# A minibinder against a Hyphomonadaceae BolA family transcriptional regulator

A lone phenylalanine sits among the arginines, histidines and leucines of the binding site on this BolA family transcriptional regulator from Hyphomonadaceae. The binder is an 88-residue miniprotein. All structures and binding outcomes here are computed, not measured.

Target sequence: MTQHHKETQLKMPQPNDRLSRIRDILTGAFDPVDLEITDDSSKHAGHAGARPEGETHYTVRISSTAFQGLNRVQMQRAVLKALEPEFNTGLHALALHAKAA

Starting binder: GIPLFDLKELNEEILERLKKEYGIRGVVAELNENGIFTLSLEPKEGEPVPLAFSVPKSELTEKNKEIIKKMAREFAEDPEEIIKILDQ

Predicted complex (target, then binder):
């Protein structure tokens, strides 16, 4: 018996972790010259090795020509707007080092 | 560094650490259409960086709101805007 699936469009596999999604969002929005993302959510493996609440706290360092002419408040606002989907789904805290390239 | 905490953990002790160690110059708050409350801190000067914290507004305790209102009254340009957001 042949089954025809006209189901949902094929979706490309997406990185499911927040760091990868943040990288993709910021790369698409700002084409950064430099981008460094650190997950600050938990202490590392040498202790308990477990993370009860993960993927919630990040430090971002970003430089981009898209920030030229913006002051610090404007740069932060632009980054927060781009990351709104992540804040909607559990990003709790962001430390942002942004500068014009 | 910069102290990263959850807004649901915000209390007087954390506020005093922010004032002493981070140095708050300004506070802005926003509530988006999905009910996510975002609190942004601007540092006084130097090398500290802006911080942003988000949580569903429905998850803020009355204690959290009291502390955020204290921060707004001391550091925000428009404390009434933040108080209105918290009370709506």
């Amino acid at each position: 018996m042949t089954q025809h699936h006209k189901e949902t469009q094929l979706k490309m596999p997406q990185p499911n972790d927040r760091l990868s999604r943040i990288r993709d969002i910021l790369t698409g929005a700002f084409d950064p010259v430099d981008l460094e993302i650190t997950d600050d959510s938990s202490k590392h493996a040498g202790h308990a090795g477990a993370r009860p609440e993960g993927e919630t706290h990040y430090t971002v360092r970003i430089s981009s020509t898209a920030f030229q002419g913006l002051n610090r408040v404007q740069m932060q606002r632009a980054v927060l707007k781009a990351l709104e989907p992540e804040f909607n789904t559990g990003l709790h805290a962001l430390a942002l080092h942004a500068k014009a390239a | 560094g910069i102290p990263l905490f959850d807004l649901k953990e915000l209390n007087e002790e954390i506020l005093e650490r922010l004032k002493k160690e981070y140095g708050i110059r300004g506070v802005v708050a926003e509530l988006n259409e999905n009910g996510i409350f975002t609190l942004s801190l601007e540092p006084k000067e130097g090398e500290p960086v802006p911080l942003a914290f988000s949580v569903p507004k429905s998850e803020l305790t009355e204690k959290n709101k009291e502390i955020i209102k204290k921060m707004a009254r001391e550091f925000a340009e428009d404390p009434e805007e933040i108080i209105k957001i918290l009370d709506q």

That phenylalanine, target Phe87, lies on a helical surface with Arg72, Gln76 and Leu80. Alongside it, the binder's third strand pairs through its backbone with target His92, Leu94 and Leu96. Each mutant makes its substitutions in the running best, initially the starting binder.

1. Against the target, the mutant with glutamate 42 to isoleucine, proline 43 to valine and valine 49 to threonine is predicted to perform worse than the running best. On the binder's second strand, Ile42 touches target Val73 but cannot keep the salt bridge to Arg72, while position 43 still only grazes that arginine. On the third strand, Thr49 retains target His97 but loses Ala95 and Leu96. The missing charge pair is a plausible cost.

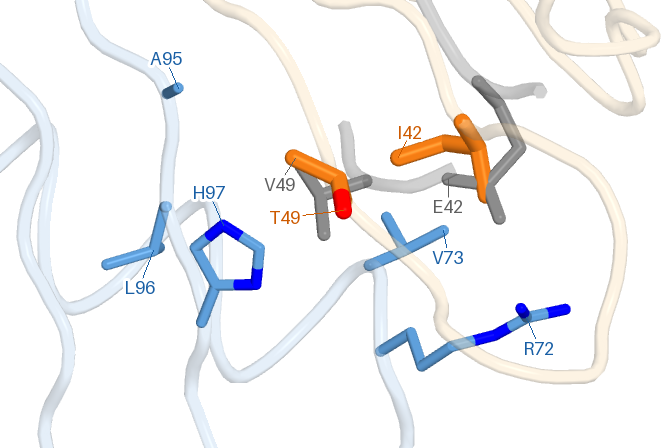
Valine 49 to threonine and glutamate 42 to isoleucine, with old side chains gray, new ones orange, and target Arg72, Val73 and His97 among the blue residues. Here and below, any dashes link polar atoms that lie close in one sampled model; the discussion ignores those that don't recur across predictions.

2. In the model, glutamate 42 to histidine, leucine 51 to phenylalanine and phenylalanine 53 to methionine render the binder less sticky toward the target. His42 exchanges the salt bridge for contact with target Val73 and a hydrogen bond to Gln76. On the third strand, Phe51 spreads across target Ala93 to Ala95, while Met53 largely lets go of Ala93. The added contacts apparently fail to repay the losses.

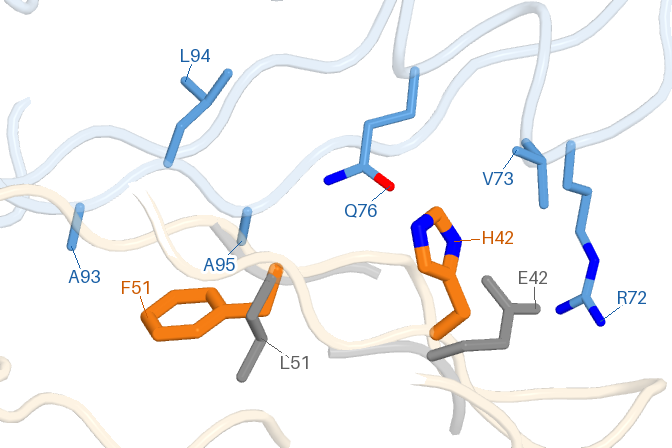
Leucine 51 to phenylalanine and glutamate 42 to histidine, with target Arg72, Gln76 and Ala93 to Ala95.

3. With valine 49 to arginine, alanine 52 to isoleucine and phenylalanine 53 to tyrosine included, the binder is expected to underperform the running best. Ile52 keeps its backbone pairing and reaches beyond target Leu80 to Gln76 and Phe87. Tyr53 stays on target Ala93, and Arg49 loses target Ala95. The contacts do not clearly explain the decline, though the bulkier strand may fit less comfortably.

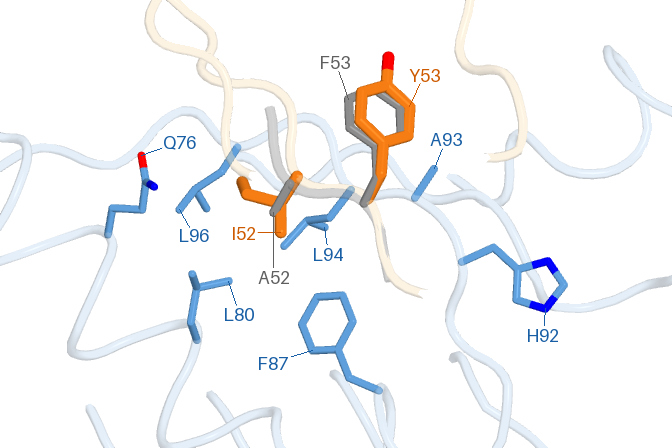
Alanine 52 to isoleucine and phenylalanine 53 to tyrosine, with target Leu80, Phe87 and Ala93.

4. The mutant with phenylalanine 5 to glutamine, asparagine 32 to arginine and valine 49 to lysine is predicted to perform far worse than the running best. It cannot be placed reliably on the target, so its contacts are unknown. Previously, the binder's Phe5 backbone bonded to target His57, Asn32 to target Glu84 and Asn88, and Val49 lay along the target strand. Disturbing any of these could contribute.

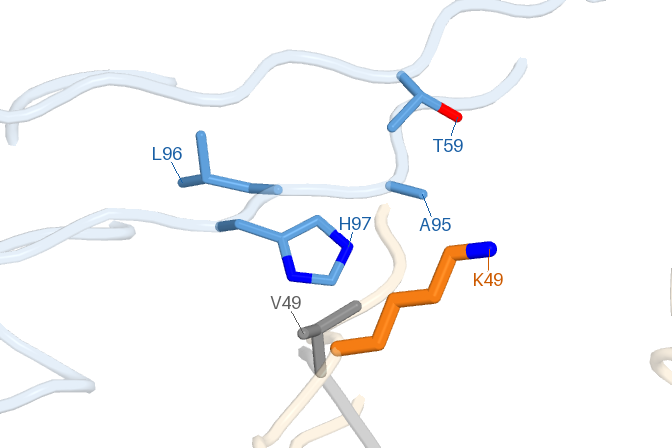
Valine 49 to lysine, with target Thr59, Ala95, Leu96 and His97.

5. As modelled, isoleucine 36 to tyrosine and leucine 51 to glycine make the binder far less sticky. Tyr36, on the second strand, adds contact with target Phe87 and a hydrogen bond to the Asn88 backbone. Gly51 has no side chain to rest on target Ala95. Glycine also tends to destabilize strands, making it the likelier cause.

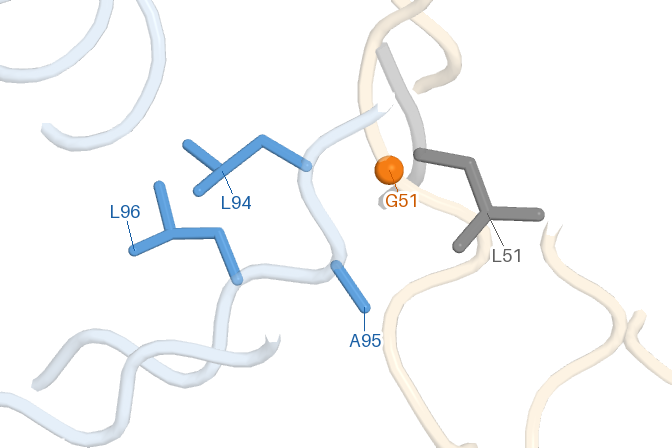
Leucine 51 to glycine, with target Leu94, Ala95 and Leu96.

6. Given aspartate 6 to tyrosine and arginine 25 to tryptophan, the binder is expected to fall far behind the running best. In its N-terminal loop, Asp6 hydrogen-bonds to target His57 and His92, whereas Tyr6 merely leans on His57. Position 25 has no lasting contact either way. The binder shifts on the target, suggesting that the small acidic side chain helps locate it.

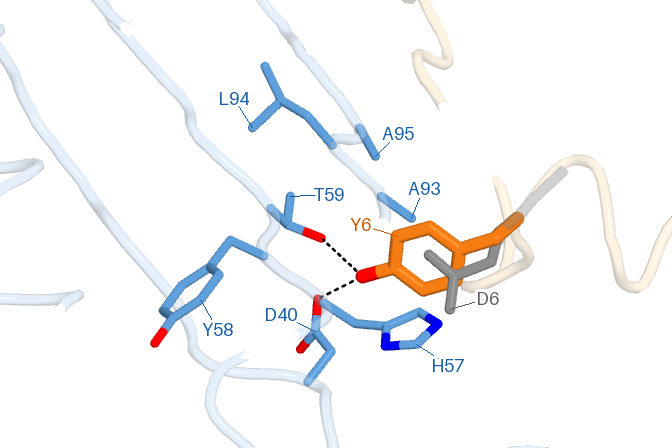
Aspartate 6 to tyrosine, with the old binder laid onto the new pose near target Asp40, His57 and Ala93.

7. Against the target, the mutant with proline 43 to isoleucine and lysine 44 to glutamate is predicted to perform far better than the running best. Neither new residue holds a steady contact. Elsewhere, binder Ile2 gains target Ala95, Glu47 bonds to target His97 and Pro48 meets target Arg72, although Val49 loses some packing. Replacing proline may regularize the second strand, and the charge reversal may suit this arginine-rich site. Both substitutions carry forward.

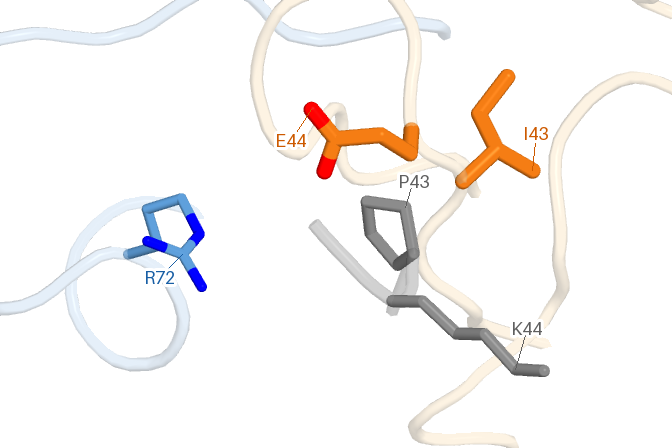
Proline 43 to isoleucine and lysine 44 to glutamate, with target Arg72.

8. In the prediction, arginine 17 to alanine and glutamate 42 to aspartate leave the binder far less sticky. The shorter Asp42 still pairs with target Arg72, and position 17, in the binder's first helix, has no stable target contact. Binder Asp6 loses a salt bridge to target Arg51, and Glu47 its bond to target His97. The effect seems indirect, and its source is unclear.

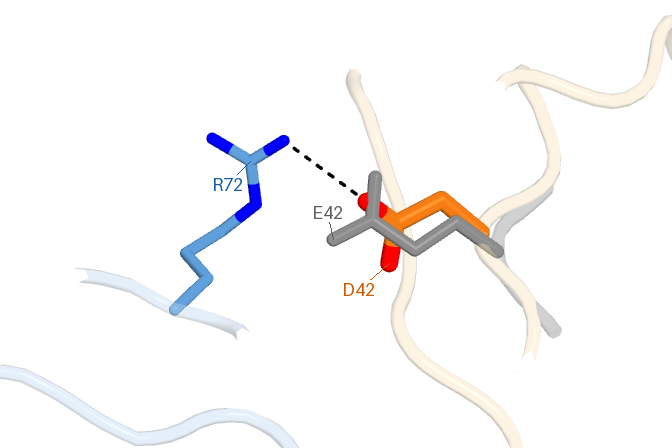
Glutamate 42 to aspartate, with target Arg72.

9. With leucine 15 to phenylalanine, isoleucine 43 to proline and phenylalanine 53 to glutamine, the binder is expected to underperform the running best by a wide margin. Positions 15 and 43 make no steady contact, while Gln53 only brushes target Ala93, where the ring had rested. The binder shifts, and its Leu4 loses target Asp40 and His44. Both the restored proline and the missing ring are plausible causes.

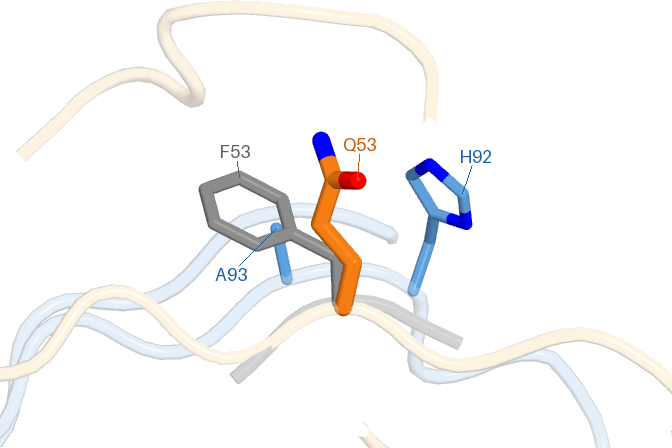
Phenylalanine 53 to glutamine, with target His92 and Ala93.

10. The mutant with glutamate 42 to aspartate and proline 50 to asparagine is predicted to perform on par with the running best. Asp42 keeps its bridge to target Arg72. On the third strand, Asn50 preserves backbone pairing with target Leu96 and adds a hydrogen bond to Gln76. Binder Glu47 gains a salt bridge to target Arg61 as Asp6 loses its own to target Arg51, so the changes may cancel. The mutant is not kept.

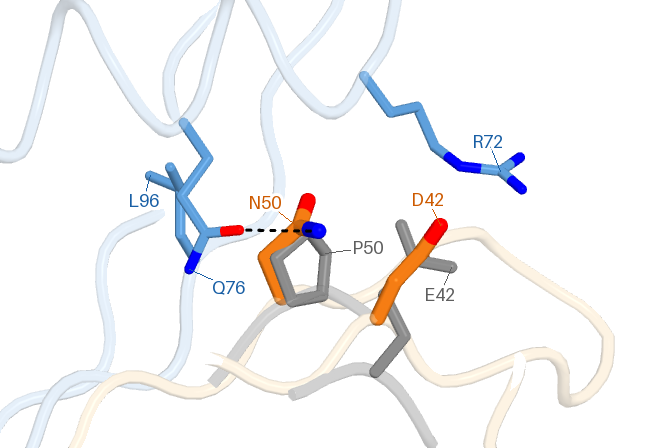
Proline 50 to asparagine and glutamate 42 to aspartate, with target Arg72, Gln76 and Leu96.

11. In the model, glutamate 42 to aspartate and serine 54 to proline render the binder far less sticky. Asp42 again holds target Arg72. Pro54 still touches target Phe87, but the backbone hydrogen bond to His92 disappears. Proline lacks an amide hydrogen, so it probably unfastens this end of the strand pairing.

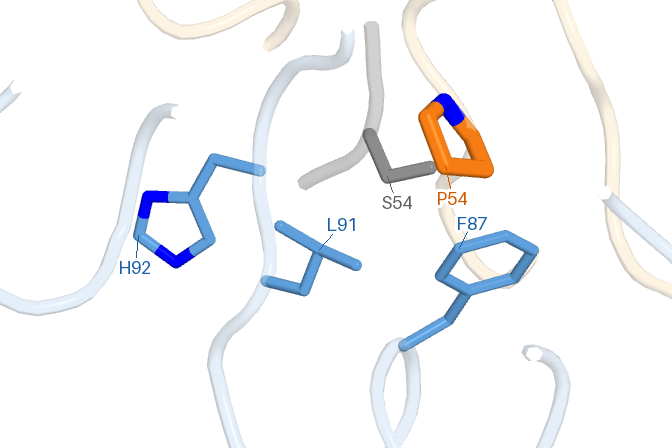
Serine 54 to proline, with target Phe87, Leu91 and His92.

12. As long as isoleucine 2 to leucine, lysine 8 to arginine and phenylalanine 53 to alanine are included, the binder is expected to trail the running best badly. No dependable bound arrangement emerges. Beforehand, binder Ile2 touched target Ala95, Lys8 sat near the like charge of target Arg51, and Phe53 covered target Ala93. Removing the ring is the most drastic chemical change, though its effect is not isolated.

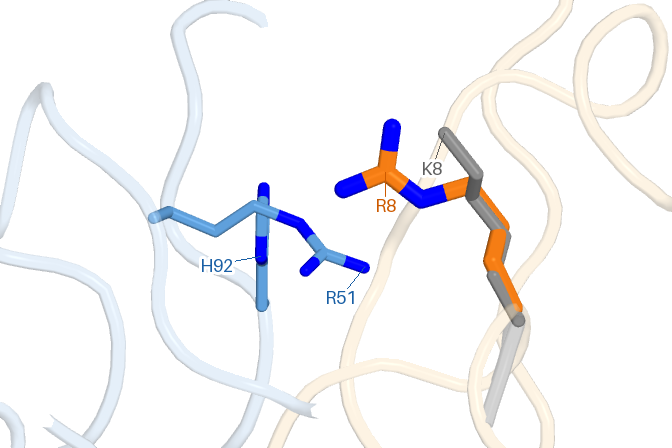
Lysine 8 to arginine, with the mutant laid onto the earlier pose near target Arg51 and His92.

13. Against the target, the mutant with leucine 4 to phenylalanine, glutamate 42 to isoleucine and valine 49 to threonine is predicted to perform far worse than the running best. Phe4 packs more broadly but loses the loop's backbone bond to target His44, and Thr49 stays on target His97. Ile42 again trades target Arg72 for Val73, strengthening the case for an acid here.

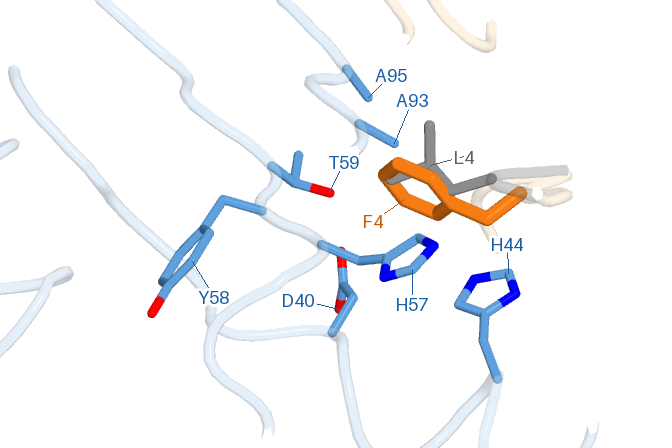
Leucine 4 to phenylalanine, with target Asp40, His44, His57 and Ala95.

14. As modelled, valine 28 to glutamate, proline 50 to asparagine and alanine 76 to glycine make the binder stickier. On the first strand, Glu28 forms a salt bridge with target Arg77, where valine had no lasting contact. Asn50 maintains contact with target Gln76 and Leu96, and binder Gly76 stays off the interface. Binder Glu47 also pairs with target Arg61. The new charge pairs probably help, and all three substitutions carry forward.

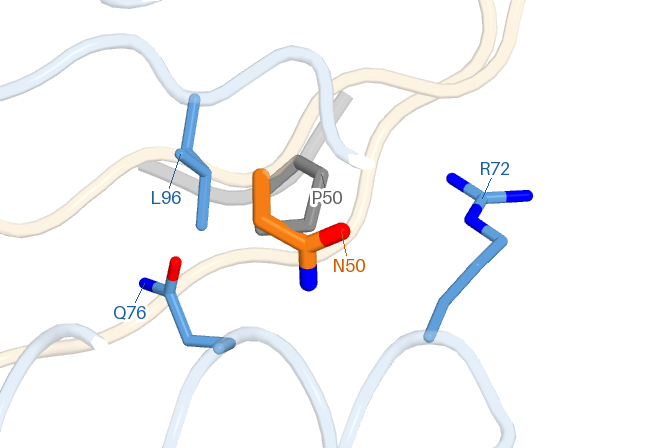
Proline 50 to asparagine, with target Arg72, Gln76 and Leu96.

15. With isoleucine 43 to valine, asparagine 50 to leucine and alanine 52 to serine, the binder is expected to track the running best closely. Val43 lacks a backbone bond that Ile43 now makes to target Arg72, while Leu50 adds nonpolar contact with target Leu80 and Leu96. Ser52 sits on target Leu80 much as alanine does. Intact strand pairing may explain the tolerance. The running best is unchanged.

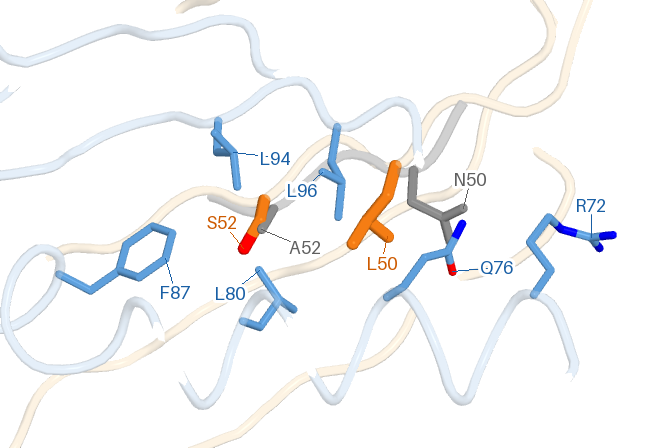
Asparagine 50 to leucine and alanine 52 to serine, with target Gln76, Leu80, Leu94 and Leu96.

16. The mutant with glycine 23 to lysine, glutamate 42 to aspartate and valine 49 to asparagine is predicted to perform better than the running best. Where valine touched only target His97, Asn49 also meets Arg72, bonds through its backbone to Gln76 and Leu96, and hydrogen-bonds to the Ala98 backbone. Asp42 keeps target Arg72 and adds Val73 and Gln76, while Lys23, in a binder loop, makes no steady contact. Earlier Asp42 mutants bring no gain, so the small amide at 49 may be what helps. All three substitutions carry forward.

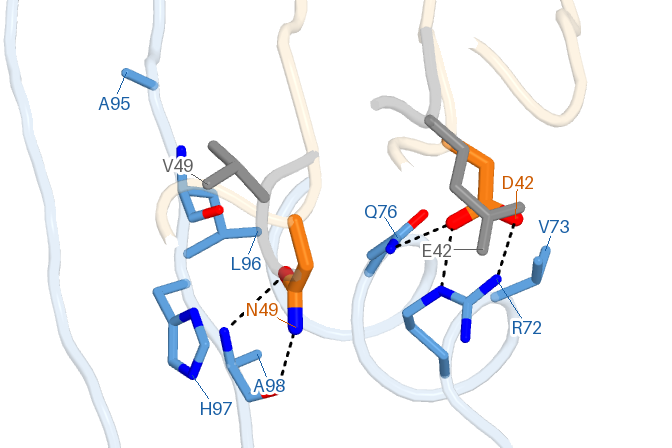
Valine 49 to asparagine and glutamate 42 to aspartate, with target Arg72, Gln76, His97 and Ala98.

17. In the prediction, leucine 4 to asparagine, isoleucine 36 to threonine and aspartate 42 to asparagine render the binder far less sticky. Asn4 leaves target His57, and Thr36 replaces packing against target Asn88 with a hydrogen bond. Asn42, similar to aspartate in shape but neutral, loses the bridge to target Arg72 and the bond to Gln76. Lost charge and lost nonpolar contact may both matter.

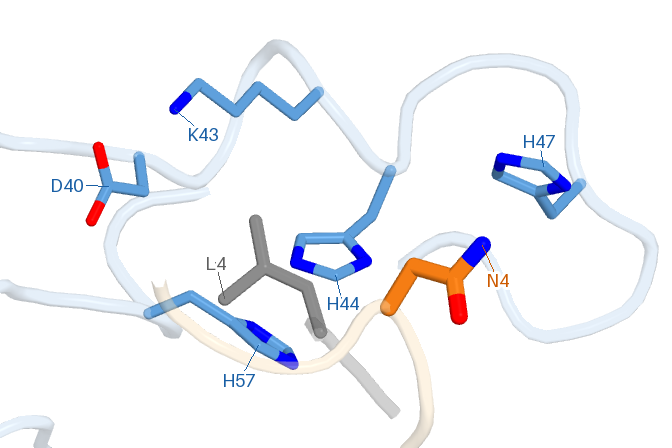
Leucine 4 to asparagine, with target Asp40, His44, His47 and His57.

The best design overall is mutant 16, which also carries the substitutions of mutants 7 and 14. It is predicted to bind far better than the starting binder, with a confidently modelled interface.

Final binder: GIPLFDLKELNEEILERLKKEYKIRGVEAELNENGIFTLSLDIEEGEPNNLAFSVPKSELTEKNKEIIKKMAREFGEDPEEIIKILDQ

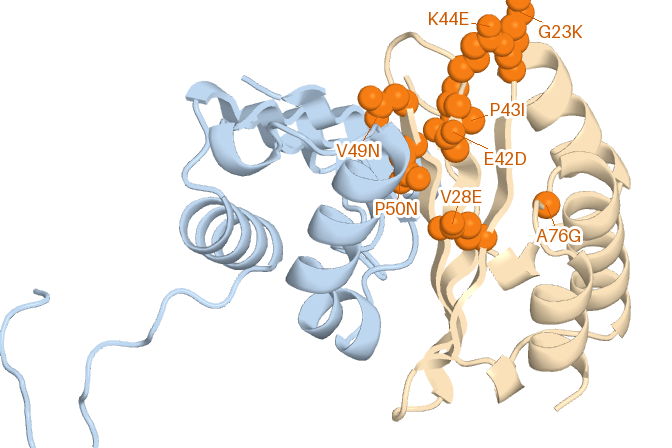
The final complex, with the target pale blue, the binder pale orange and side chains that differ from the start as orange spheres.

The predictions favor a binder whose positions 49 to 54 pair with the target backbone at His92, Leu94 and Leu96. Along that binder strand, they favor a hydrogen-bonding asparagine at 49, leucine at 51 and phenylalanine at 53 over the target's alanines, a small residue at 52, and an available backbone amide at 54. Position 50 appears to accept proline, asparagine or leucine.

Around the strand, they favor acids at binder positions 42, 28 and 47, facing target Arg72, Arg77 and Arg61 respectively. They also favor keeping binder Leu4 and Asp6 against target His57, Ile36 against target Asn88, and the binder's Ile43 with Glu44. They disfavor an uncharged residue at 42, a positive one at 49, glycine at 51, proline at 43 or 54, and replacement of binder Phe53. Because every mutant combines substitutions, each single-position preference remains an inference.